The binder, an antibody Fv, covers a surface formed mainly by two helices and the loops that follow them, where hydrophobic side chains lie among glutamates and other polar residues. This surface belongs to a bacterial thioredoxin-like fold domain-containing protein. All structures and binding outcomes described here come from computation, not from measurement.

Target sequence: MDQIKIEVFSSPGCSKCQRAKEILRNMVAELEENLIDWREVNILEELNYSVKLGVLSTPAIAVNGKLVFTGLPSAKKLNAYLEQKISELN

Starting design: VH: QVQLQQWGAGLLKPSETLSLTCAVYGGSVSSMDWSWIRQPPGKGLEWIGEIDQDFEPYYNPSLKSRVTMSVDTSKNQFSLKVSSVTAADTAVYFCARQGTMRSSAKVWGKGTTVTVSS VL: QSVLTQPPSASGTPGQRVSISCSGSSSDLGKVHVWWYQQLPGTAPKLLIFVNTYRPSGVPDRFSGSKSGTSASLAISGLRSEDEADYYCAASDRGSSGIVFGTGTKVTVL

Co-folded model of the target and the binder:
Amino acid sequence: MDQIKIEVFSSPGCSKCQRAKEILRNMVAELEENLIDWREVNILEELNYSVKLGVLSTPAIAVNGKLVFTGLPSAKKLNAYLEQKISELN
Amino acid sequence: QVQLQQWGAGLLKPSETLSLTCAVYGGSVSSMDWSWIRQPPGKGLEWIGEIDQDFEPYYNPSLKSRVTMSVDTSKNQFSLKVSSVTAADTAVYFCARQGTMRSSAKVWGKGTTVTVSS
Amino acid sequence: QSVLTQPPSASGTPGQRVSISCSGSSSDLGKVHVWWYQQLPGTAPKLLIFVNTYRPSGVPDRFSGSKSGTSASLAISGLRSEDEADYYCAASDRGSSGIVFGTGTKVTVL
């Protein structure tokens, strides 16, 4: 089964980044399927990759290697996007 | 694991206001989306509305003018009010936790039967 | 508002396969995703299928969902007496951004 790859771009001391990670952690836990593989990307540790994707500020969210959200999306916006991506896995 | 307990007045007269409360255990009312669904006797499910993590309500358009949902963070509860009730509002009312997908209500209260006299 | 239409009833004997359709009357079901709920007598609904085809943990694999164009379907293979319940599809209502439940199907095990 294919997975949706999600990357949350963060920096030290970013409170909105902590909220973004919390939202995503809750979503992954509730799916109970292994549909989402996500990681935090510290922009200071992966600067070249972050610049390549066009990350200008944190938080930012990339899905399957493409920058999708710049800033903290609402849970509803993220849910709607992920619903579409999950449906595309089948 | 989140659990829901719900209560409220079960018998109303026409024109009164229905008021139901749902208490959240095993989680924070501020961390998830919460919804109300009703089921008239012998009939199907009707979504009433939901309230999101930022306490923004979203209501079924057919009910929007009469419905108010709210959150009480100090008591870890969320509530439903339906004004100007009629016999058509007779139903079992469920509170539920909305999952990550908007239609994915995984945790439900046991239901509260509300009867509006005719 | 949108209506999701289901047959009012379906039946089968133990071991048979039963299918329940879900079709939209005013919404473009081809552009939204479908959920399925099981409601045992006297209980709250339970999520059975999410995003057209996926089963939550703990739902037996004899329950399967599918979606083709403007129609969705729930199939129950290997029918058991405990499957006697009401079944509802659900989807987002694109017009109101709310949620719509289907009309419901009572499954009877003969």

Binder residues carry the prefix H: for the heavy chain or L: for the light chain, and target residues have no prefix. Numbering is sequential along each chain. Each variant is made from, and compared with, the best design so far, called the parent sequence.

The first variant combines H:R97Y in CDR-H3 with L:Y54A in CDR-L2, and it is a poorer predicted binder. In the parent sequence, H:Arg97 forms a salt bridge with Glu30, while L:Tyr54 lies against Leu35 and Ile86 and hydrogen bonds to Asn90 and the Ile86 backbone. The variant cannot be placed reliably on the target, so its contacts are unknown. Losing either the charge or the ring could be responsible, and neither change is kept.

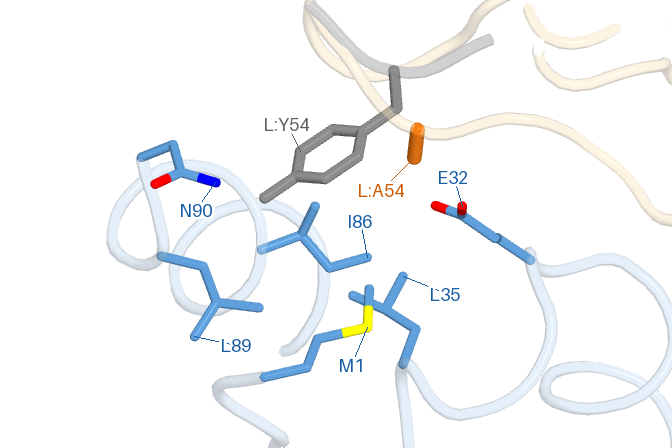
L:Y54A is shown near Leu35, Ile86, Leu89 and Asn90, with the old side chain in gray, the new one in orange and target residues in blue. The close-ups each come from a single predicted structure, whose polar contacts are dashed; only those that persist from model to model count as bonds in the text.

With L:Y54H alone, the modelled interaction gets stronger. Histidine still rests against Ile86 and bonds to its backbone, although it gives up the contacts with Leu35 and Asn90. Elsewhere, H:Lys106 gains a hydrogen bond to the Leu31 backbone. A smaller ring that can still donate a hydrogen bond may fit the end of this helix more comfortably. The variant becomes the parent sequence.

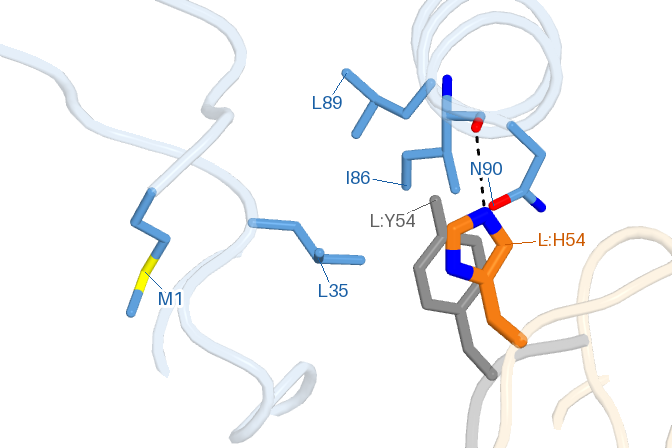
L:Y54H is shown beside Leu35, Ile86, Leu89 and Asn90.

Pairing H:M101F in CDR-H3 with L:H33N in CDR-L1 gives a better predicted binder. Like methionine, the phenylalanine touches Leu31, Glu83 and Ile86, but it meets Asn79 in place of Leu82. L:His33 lies against Glu83 and bonds to Gln84, whereas asparagine hydrogen bonds to Glu83. Nearby, L:Val51 reaches Glu83 and H:Lys106 gains a salt bridge with Glu30, while H:Glu50 and H:Tyr58 loosen their hold on Lys76. A rigid ring plausibly suits the hydrophobic patch, and an amide suits the carboxylate, but their contributions cannot be separated. Both changes are carried forward.

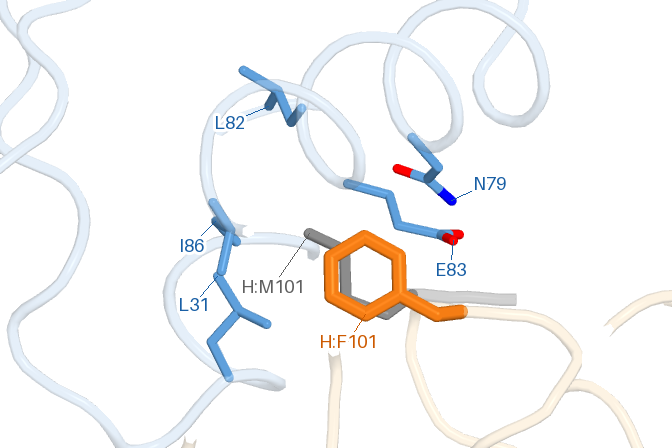
H:M101F is shown among Leu31, Asn79, Leu82, Glu83 and Ile86.

The CDR-L2 change L:R55A leaves predicted binding about the same. Arginine only grazes Glu33, and so does alanine. The opposite charges form no steady salt bridge, which probably explains why the long side chain is dispensable. The parent sequence retains arginine.

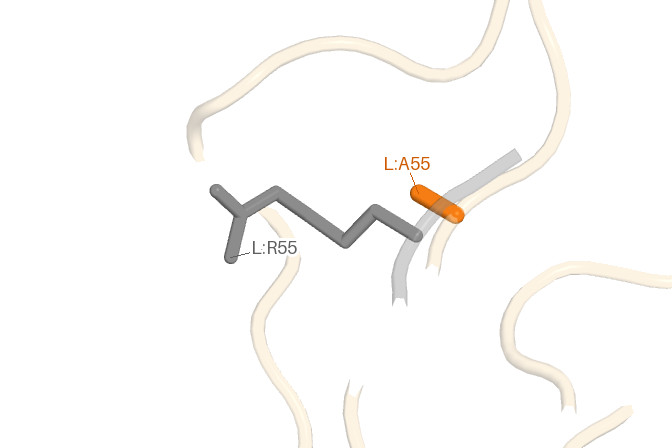
L:R55A is shown with no target residue close enough to be drawn.

In the same loop, L:N52D is predicted to weaken binding. Both side chains make only glancing contact with Ser87. Hydrogen bonds appear elsewhere, to Ser87, Glu32 and Glu33, while L:Val51 loses its contact with Glu83. An added negative charge may be unwelcome near so many glutamates, but the contacts do not settle the cause. Asparagine stays.

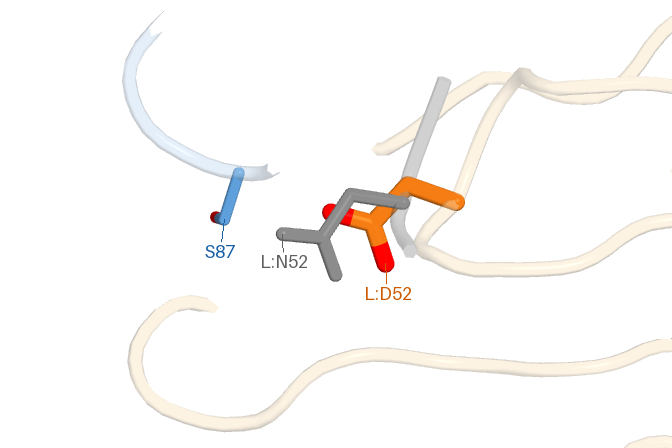
L:N52D is shown next to Ser87.

A variant carrying H:R97H, H:K106Y and L:N33R is expected to be a much weaker binder. In the parent sequence, both of these CDR-H3 residues form salt bridges with Glu30, and H:Lys106 also bonds to its backbone. Histidine makes no lasting contact, and tyrosine merely leans on Glu30. In CDR-L1, arginine replaces the hydrogen bond to Glu83 with a salt bridge and also touches Ser87. Stripping positive charge from around Glu30 is a likely cost, although the bulk of the new arginine could also contribute. All three changes are dropped.

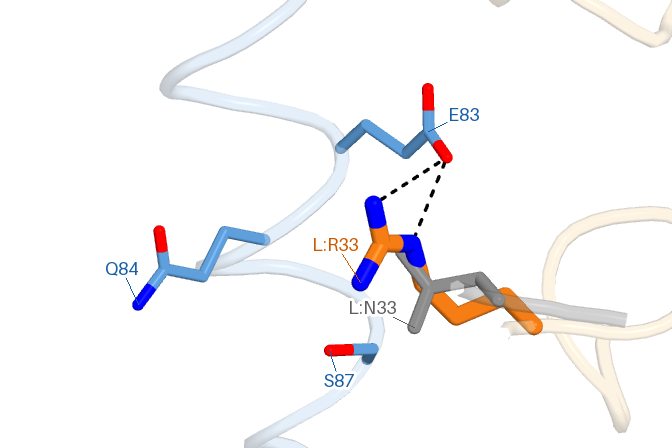
L:N33R is shown with Glu83, Gln84 and Ser87.

Together, H:Y58W in CDR-H2, H:Q98R in CDR-H3 and L:V51Y in CDR-L2 make a far poorer predicted binder. Beforehand, H:Tyr58 only brushes Lys76, H:Gln98 has no stable partner on the target, and L:Val51 sits against Glu83, Ile86 and Ser87. No dependable bound arrangement emerges for the variant. Tyrosine may be too large for the space that valine fills against the helix, but that change is not tested alone. The parent sequence stands.

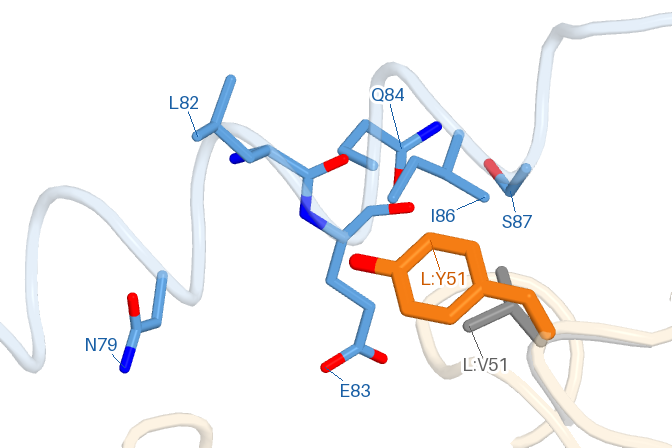
L:V51Y is laid onto the pose of the parent sequence, near Glu83, Gln84, Ile86 and Ser87.

After H:D52S in CDR-H2, the modelled interaction is essentially unchanged in strength. Aspartate lies against Lys76 and forms a salt bridge with it, whereas serine has no persistent target contact. The bridge therefore seems to add little, perhaps because the attraction only just repays the cost of drawing both charges out of water. The change is not adopted.

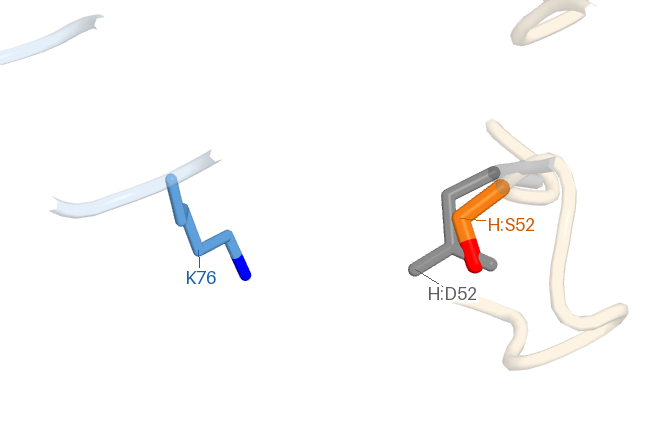
H:D52S is shown near Lys76.

Introducing H:T100P into CDR-H3 is predicted to strengthen binding. Threonine touches Asn79 and hydrogen bonds to it through the binder's backbone. Proline preserves that bond and settles against Met27, Glu30 and Leu31. In addition, H:Met32 reaches Glu30, H:Tyr58 returns to Lys76, and H:Lys106 trades its Glu30 salt bridge for a bond to the Leu31 backbone. The nonpolar ring probably matches Met27 and Leu31 better than a hydroxyl does, and it may also stiffen the loop in a suitable shape. Proline joins the parent sequence.

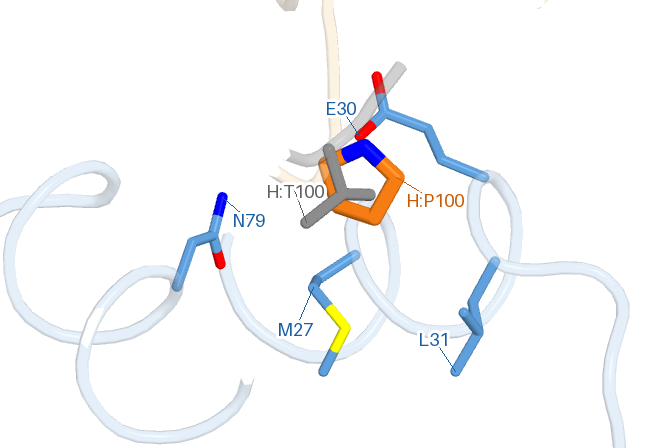
H:T100P is shown with Met27, Glu30, Leu31 and Asn79.

One residue earlier, H:G99P yields a variant that is predicted to bind worse. Glycine scarcely reaches Glu30, while proline presses against it. H:Phe101 also gains contact with Leu82, but H:Lys106 loses its bond to the Leu31 backbone. The loop may need the backbone freedom of glycine here, so that extra contact comes at the price of strain. Glycine is retained.

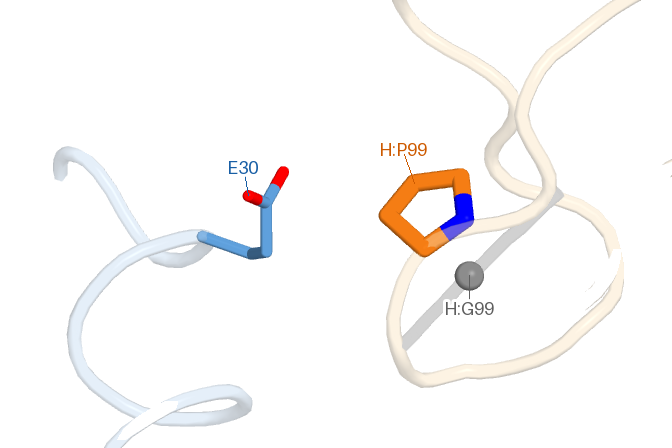
H:G99P is shown beside Glu30.

With L:N52L in CDR-L2, the modelled interaction gets weaker. Leucine, like asparagine, only skims Ser87. Elsewhere, H:Phe101 picks up Leu82 and H:Asp52 fits less closely against Lys76, shifts that offer no clear explanation. Since neutral leucine and acidic aspartate both fare worse, charge alone cannot account for this position, and asparagine may instead support the shape of the loop. The change is discarded.

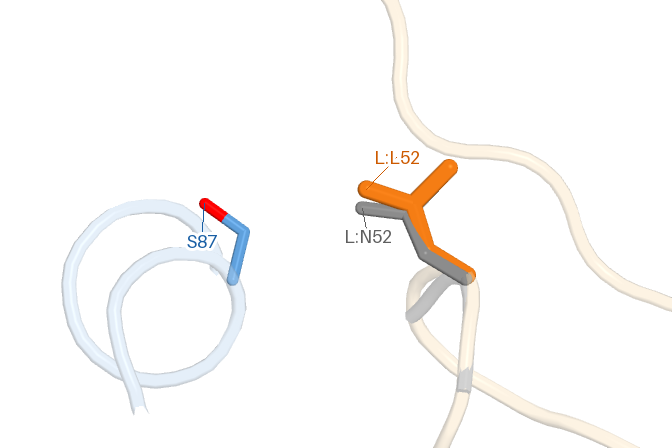
L:N52L is shown next to Ser87.

The variant with H:M32D in CDR-H1 is expected to be a weaker binder. Methionine lies across Asn26 and Glu30, whereas aspartate finds no steady contact. L:Phe50 also loses Leu31 and Glu33, and H:Lys106 loses its bond to the Leu31 backbone. A short, acidic side chain probably cannot cover the same surface and may be repelled by Glu30. Methionine remains in the parent sequence.

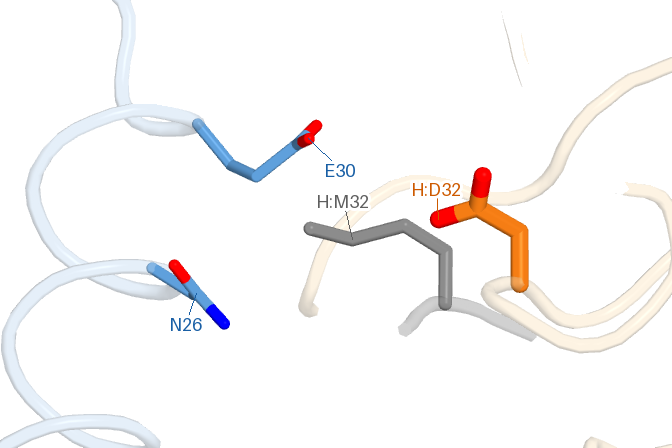
H:M32D is shown with Asn26 and Glu30.

In CDR-H2, H:Q53W produces a poorer predicted binder. Glutamine makes only marginal contact with Arg19 and Ala75. Tryptophan rests on Ile23 and Ala75, while H:Met32 loses contact with Glu30. The large ring may disturb its neighbours enough to outweigh the surface it covers, though the contacts leave this uncertain. It is not carried forward.

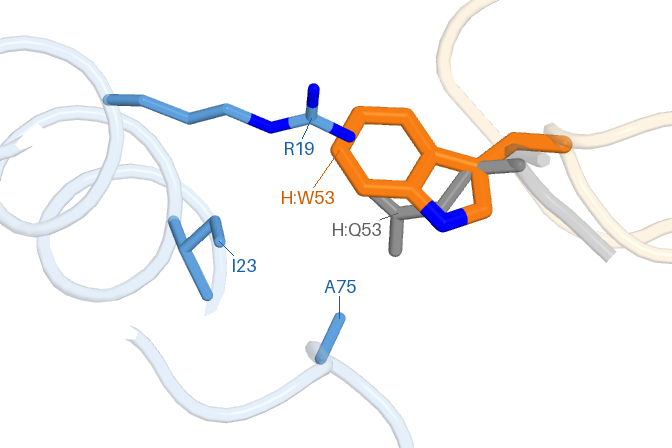
H:Q53W is shown among Arg19, Ile23 and Ala75.

The variant combining H:Q53K, L:V32N and L:T53K is predicted to bind better. H:Lys53 forms a salt bridge with Glu30, which glutamine does not reach. In CDR-L2, L:Lys53 bonds to the Leu89 backbone, replacing the hydrogen bond from threonine to Asn90. The CDR-L1 residue has no regular target contact as either valine or asparagine. Meanwhile, H:Arg97 and H:Met32 lose their interactions with Glu30, and H:Asp33 loses its salt bridge with Lys76. Long, positive side chains plausibly suit this glutamate-rich surface, but no single change can take the credit. All three enter the parent sequence.

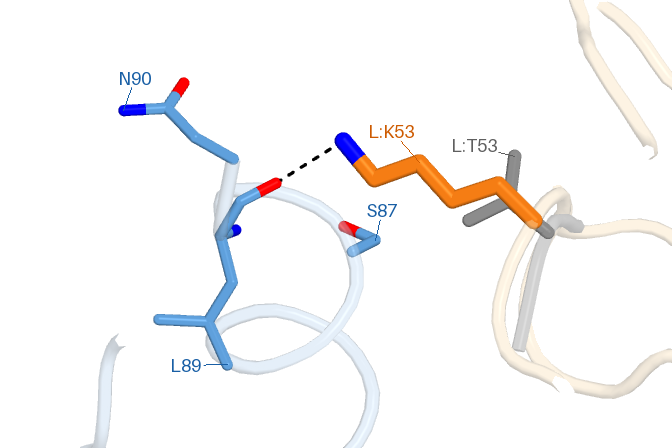
L:T53K is shown with Ser87, Leu89 and Asn90.

When L:N52Y and L:R55W are made together in CDR-L2, the modelled interaction gets much weaker. Tyrosine lies against Ser87 and bonds to its backbone, where asparagine hardly makes contact. Tryptophan, like arginine, only grazes Glu33, and H:Phe101 gains Leu82. These contacts do not explain the loss. Two bulky rings may distort the loop, which would agree with the other replacements of L:Asn52, but either change could be at fault. Neither is kept.

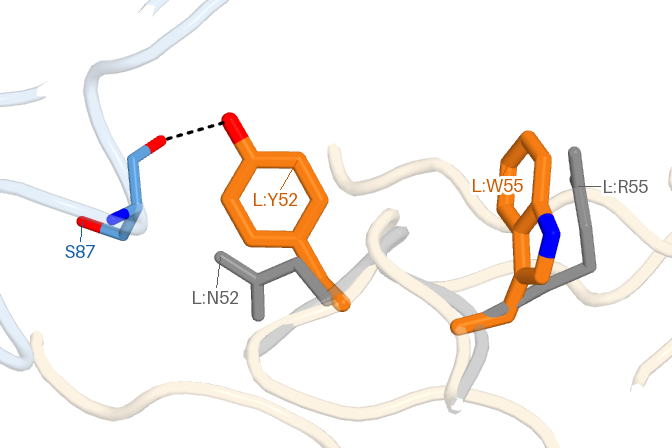
L:N52Y and L:R55W are shown with Ser87.

The best design overall carries H:Q53K, H:T100P, H:M101F, L:V32N, L:H33N, L:T53K and L:Y54H. It is a far better predicted binder than the starting design, and its interface is modelled with confidence.

Final design: VH: QVQLQQWGAGLLKPSETLSLTCAVYGGSVSSMDWSWIRQPPGKGLEWIGEIDKDFEPYYNPSLKSRVTMSVDTSKNQFSLKVSSVTAADTAVYFCARQGPFRSSAKVWGKGTTVTVSS VL: QSVLTQPPSASGTPGQRVSISCSGSSSDLGKNNVWWYQQLPGTAPKLLIFVNKHRPSGVPDRFSGSKSGTSASLAISGLRSEDEADYYCAASDRGSSGIVFGTGTKVTVL

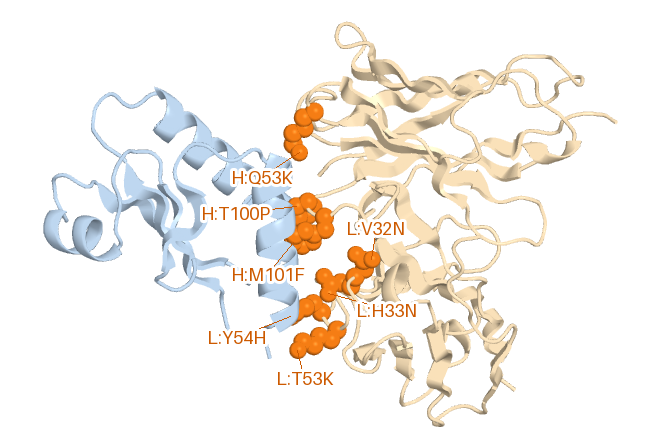
The whole final complex is shown with the target in pale blue, the binder in pale orange and the side chains that differ from the start as orange spheres.

The predictions favor a binder that covers the patch around Met27, Leu31 and Ile86 with rigid, nonpolar side chains, here H:Pro100 and H:Phe101, next to a flexible H:Gly99. The light chain extends this cover with L:Trp35 on Glu83, L:Phe50 on Leu31 and Leu35, a compact L:Val51 against the helix, and a small hydrogen-bonding ring, L:His54, at Ile86. Around this core they favor positive charges and hydrogen bond donors: H:Lys53 at Glu30, H:Lys106 at Glu33 and the backbone of Glu30 and Leu31, L:Asn33 at Glu83, and L:Lys53 at the Leu89 backbone. Among the adopted changes, only H:T100P and L:Y54H are supported in isolation.

The side chains of H:Asp52 and L:Arg55 can each be shortened with little predicted effect. The predictions disfavor an acid in place of H:Met32, proline in place of H:Gly99, tryptophan at H:53 and every tested replacement of L:Asn52. Combined changes also suggest caution about removing positive charge near Glu30 or crowding CDR-L2 with large rings, since added contact does not by itself bring stronger predicted binding.